A tryptophan in a loop is the landmark of this site on a NUDIX domain-containing protein from Phenylobacterium sp. Our binder is a 73-residue minibinder. All structures and outcomes here are model predictions, untested by experiment.

Target: MRKVRATPPSSEPRVIFSTTVDWGASRLQLQLVLSDTPPPDALLTSVRGVVFQRGKVVMVTDPDGSFHVMPGGRRETSEDEQRTLRREIAEETGYSVAAATRIGHLAFEHLTPCPPGYPYPYPSFIQSLFVVEAGAFRRAAIVRDGWETSSRLISIQAALSKVRPDQRVLLRAAIDRRTPCA

Starting binder: MRKKLLKKQLKKFAEYLREKRAEAEAKGPKALLSFNPPNYLPEFAKKNKVPEDIRQAIFQVVTDKSGKPYPSS

That tryptophan is the target's W147, initially contacted by binder helices 1 and 4.

## Position 70

Q: Would swapping the starting design for the Y70F variant improve predicted binding?

A: No, it's a lateral change. Loop residue Y70 has no steady contact. Without the hydroxyl, the ring settles against target F17, L30, M70, L106 and D166, a mostly hydrophobic patch. These contacts bring no evident gain, and the edit is dropped.

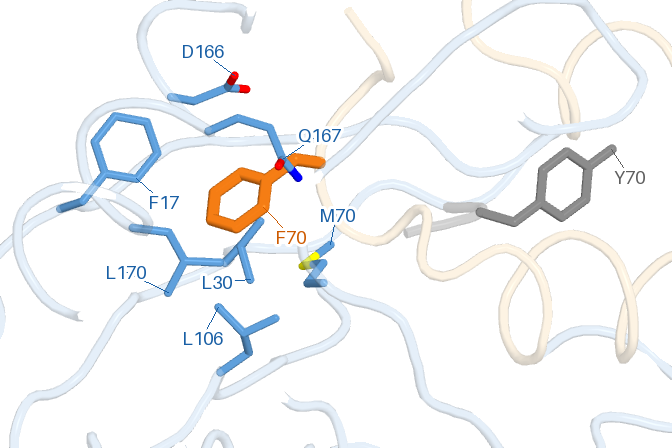
Y70F beside target F17, L30, M70 and L106, with the old side chain gray, the new one orange and target residues blue. Only one of the repeated predictions is pictured each time, with dashes for its possible hydrogen bonds; the discussion ignores those that don't recur across predictions.

## Positions 21, 65 and 71

Q: Should we expect R21H+K65N+P71A to leave binding intact, or change it?

A: Change it, for the worse. In helix 1, histidine only grazes target G65 and S66, where arginine rested. Binder N65 still meets W147, and A71 adds little. Binder D64 also loses its salt bridge to target R74. No single edit can be blamed.

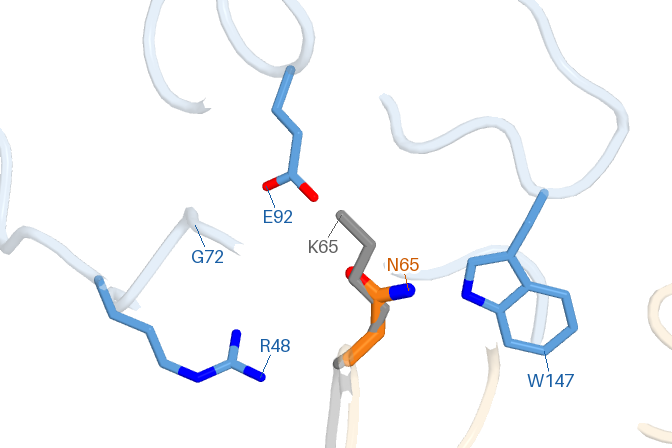
K65N with target R48, G72, E92 and W147.

## Positions 10, 18 and 33

Q: Is predicted binding preserved, improved or reduced following L10W+R18Y+L33E?

A: Greatly reduced, with no reliable placement of the binder. Originally, L10 lies against target G146 and W147, R18 hydrogen-bonds to target P63's backbone, and L33 brushes target R164. Tryptophan's bulk or the loss of arginine could be responsible.

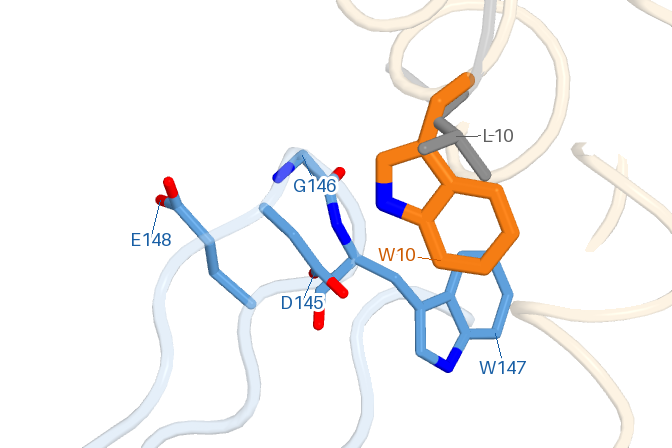
L10W laid onto the earlier pose, near target G146 and W147.

## Positions 7, 17 and 39

Q: How does K7E+L17Q+N39S fare in prediction against the best design so far?

A: Far worse, and its position is uncertain. Binder K7 only grazed the target, but L17 contacted target D64 and W147, and N39 hydrogen-bonded to target G24's backbone. Polar glutamine may suit the tryptophan poorly, and serine may be too short for that bond.

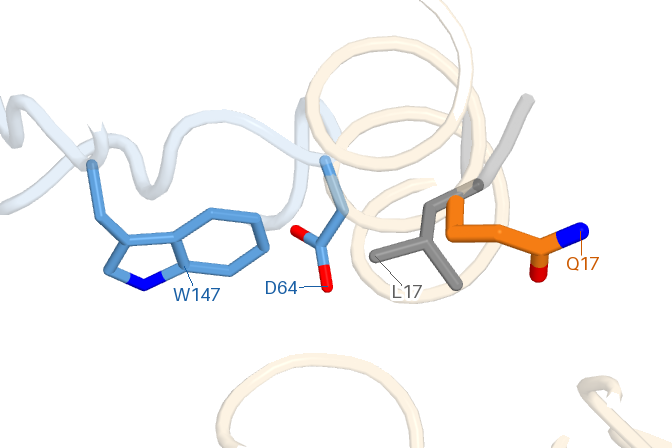
L17Q laid onto the earlier pose, near target D64 and W147.

## Positions 14, 18 and 34

Q: Does A14W+R18H+S34I reduce the binder's predicted hold?

A: Yes, sharply, and no dependable pose emerges. Small A14 fits against target P63 and W147, where tryptophan may lack room. Histidine lacks R18's reach toward the target backbone, while S34 had no steady contact to lose.

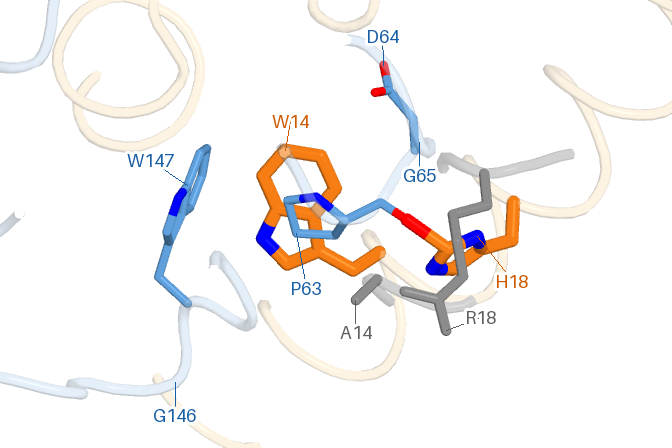
A14W+R18H near target P63, D64 and W147.

## Position 67

Q: Suppose G67D were introduced. What would happen to predicted binding?

A: Probably little change at all. The loop glycine just brushes target R48. Aspartate contacts target H68 and forms a salt bridge with R164, but also approaches the target's negative D62. Attraction and repulsion may cancel, and the starting design stays.

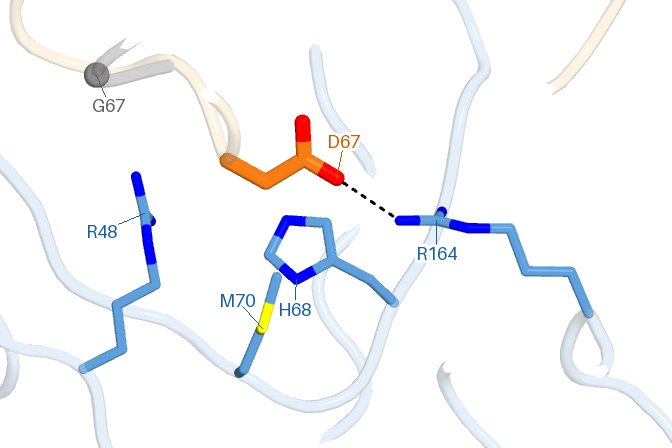
G67D with target R48, H68 and R164.

## Position 56

Q: Would adopting Q56I improve predicted binding?

A: Yes, a large improvement. In helix 4, Q56 has no steady contact, whereas isoleucine rests against target G117 and P119, and binder F59 gains contact with Y118. A nonpolar side chain plausibly suits the proline ring, outweighing lost contacts with W147 and R74. This becomes the best design so far.

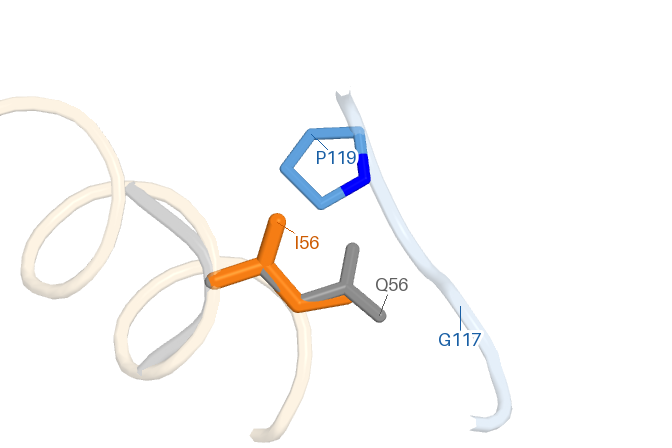
Q56I with target G117 and P119.

## Positions 27, 35 and 69

Q: Should we expect K27A+F35Y+P69M to leave binding intact, or change it?

A: Leave it about intact. Position 27 has no steady contact either way. Binder Y35 adds a hydrogen bond to target D64, and loop position 69 trades target M70 for L30 and L106. None of these edits is kept.

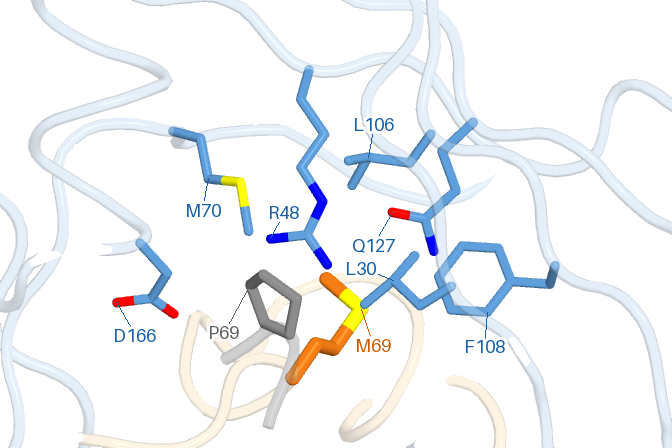
P69M near target L30, M70 and L106.

## Position 63

Q: Is predicted binding preserved, improved or reduced following T63A?

A: Greatly reduced. In helix 4, T63 nestles against target W23 and Y120, hydrogen-bonds to Y120, and bonds through its backbone to R48 and Q127. Alanine retains only W23, and binder F59 loses the target's Y118 to Y120 stretch. Threonine's hydroxyl and methyl appear to seat this helix.

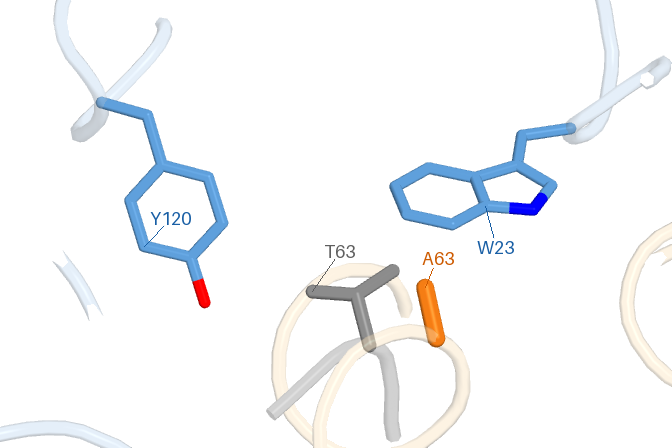
T63A with target W23 and Y120.

## Positions 42, 55 and 69

Q: How does P42E+R55E+P69M fare in prediction against the best design so far?

A: Far worse. Neither glutamate makes steady contact, and the residues they replace made little or none. Binder M69 reaches target L30, L106 and D166, while I56 loses G117. These contacts don't identify a cause.

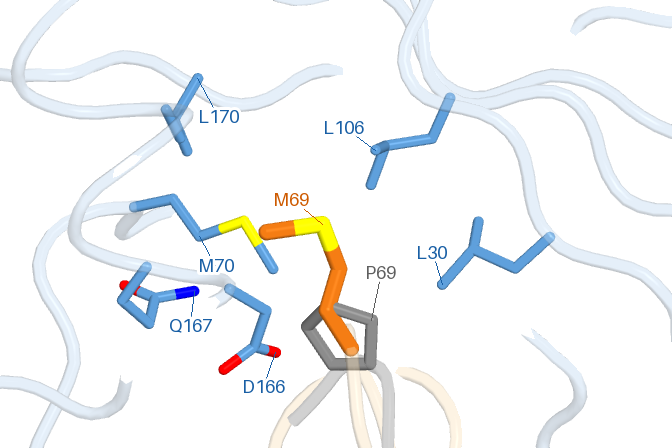
P69M near target L30, L106 and D166.

## Position 69

Q: Does P69M alone reduce the predicted hold?

A: Yes, substantially. Methionine keeps proline's contact with target M70 and adds L30, L106 and L170, yet binder K7 and R21 lose contacts elsewhere. Proline's rigidity may help here, but the same edit was tolerated alongside K27A+F35Y, so context seems to matter.

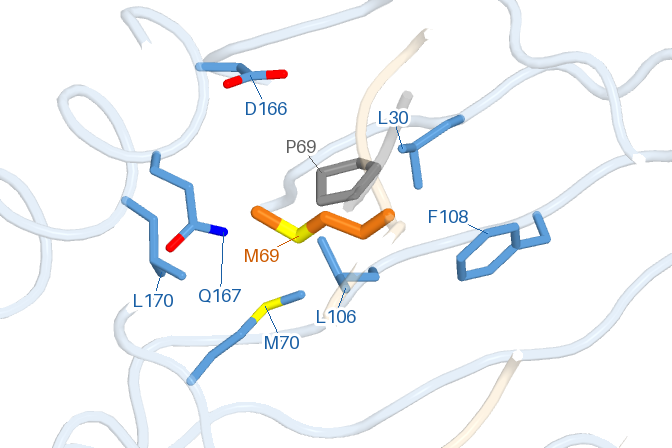
P69M with target L30, M70, L106 and L170.

## Positions 56, 60 and 69

Q: Suppose I56N+Q60S+P69M were introduced. What would happen to predicted binding?

A: It would probably weaken. Polar N56 gives up target G117 and P119. Binder Q60, in helix 4, hydrogen-bonded to target R74 and lay against P119 and Y120, whereas serine only skims R74 and Y120. M69 again finds the hydrophobic patch, apparently without compensating.

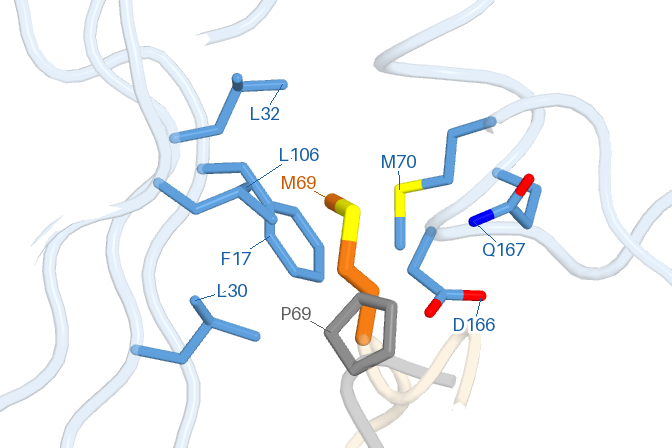
P69M near target F17, L30, M70 and L106.

## Positions 61, 65 and 66

Q: Would adopting V61P+K65R+S66T improve predicted binding?

A: No, a large setback, and the binder shifts. Proline loosens position 61's contact with target W147 and may distort helix 4. Arginine trades K65's salt bridge with target E88 for one with D145 and loses the hydrogen bond to G72's backbone. Binder T66 keeps serine's backbone bond to R48.

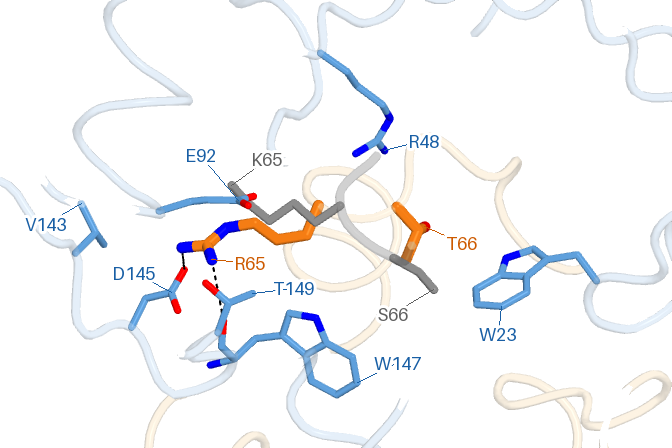
K65R+S66T near target R48, E92, D145 and W147.

## Position 60

Q: Should we expect Q60S alone to leave binding intact, or change it?

A: Change it, much for the worse. Serine still hydrogen-bonds to target R74 but loses P119 and Y120, and binder I56 also leaves P119. Glutamine's length seems to matter, although the contacts don't explain why I56N+Q60S+P69M suffered less.

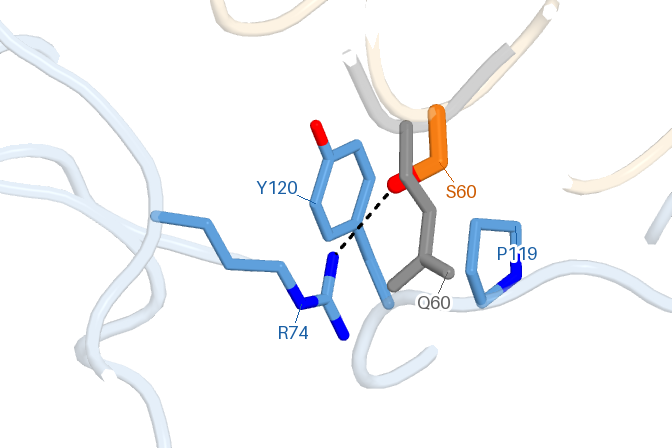
Q60S with target R74, P119 and Y120.

## Positions 38, 68 and 69

Q: Is predicted binding preserved, improved or reduced following P38L+K68L+P69M?

A: Improved. In helix 3, leucine keeps proline's contact with target W23. Loop residue K68 sat beside the similarly positive target R164, whereas leucine meets M70 and F108 and bonds to R164 through its backbone. M69 contacts target F17, L30, L106 and D166. Less repulsion and more nonpolar burial may explain the gain, but it belongs to the combination, and all three edits carry forward.

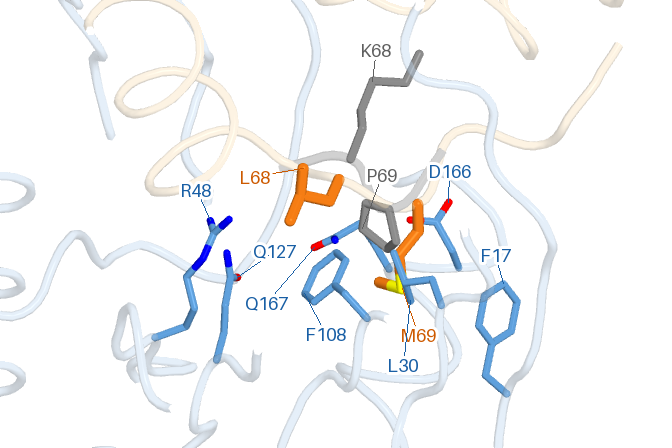
K68L+P69M near target F17, L30 and F108.

## Positions 60, 63 and 66

Q: How does Q60S+T63A+S66T fare in prediction against the best design so far?

A: Far worse. Binder S60 hydrogen-bonds to target R74 and Y120 but loses P119. A63 gives up target Y120, F125 and Q127, and T66 loses the backbone bond to R48. This agrees with the separate costs of Q60S and T63A, leaving S66T's share unknown.

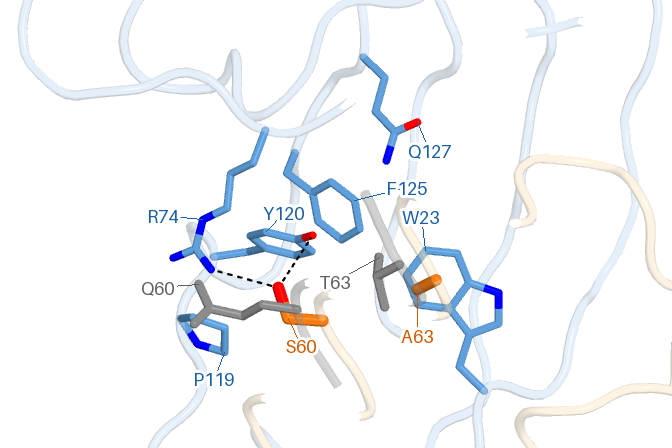
Q60S+T63A near target W23, R74, P119 and Y120.

## The resulting design

The best design overall carries P38L+Q56I+K68L+P69M. It has a confidently modelled interface and is predicted to bind far better than the start.

Final binder: MRKKLLKKQLKKFAEYLREKRAEAEAKGPKALLSFNPLNYLPEFAKKNKVPEDIRIAIFQVVTDKSGLMYPSS

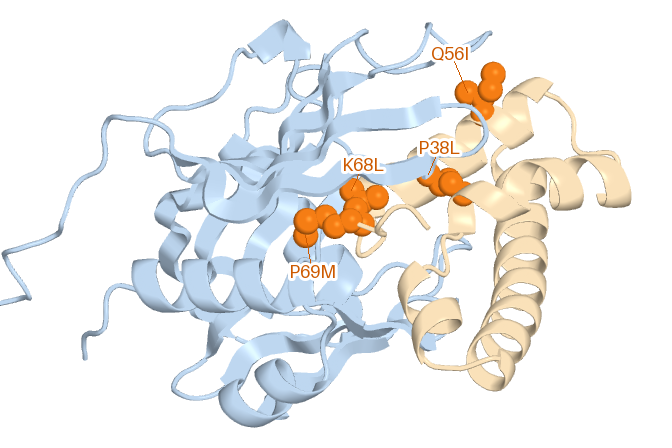
The final complex, target pale blue and binder pale orange, with side chains that differ from the start as orange spheres.

## What the target wants

The predictions favor an interface built on binder helix 4: nonpolar isoleucine at 56 against target P119, long polar glutamine at 60 spanning R74 and Y120, and threonine at 63 against W23 and Y120. Evidence from combined edits also supports keeping V61 and K65 by target W147, and L17 and R18 in helix 1.

In the following loop, the predictions favor hydrophobic L68 and M69, tested together with L38, but disfavor methionine at 69 alone. Avoid shrinking positions 60 and 63, and be wary of bulky residues at 10 and 14, proline at 61, and a new charge beside a like one.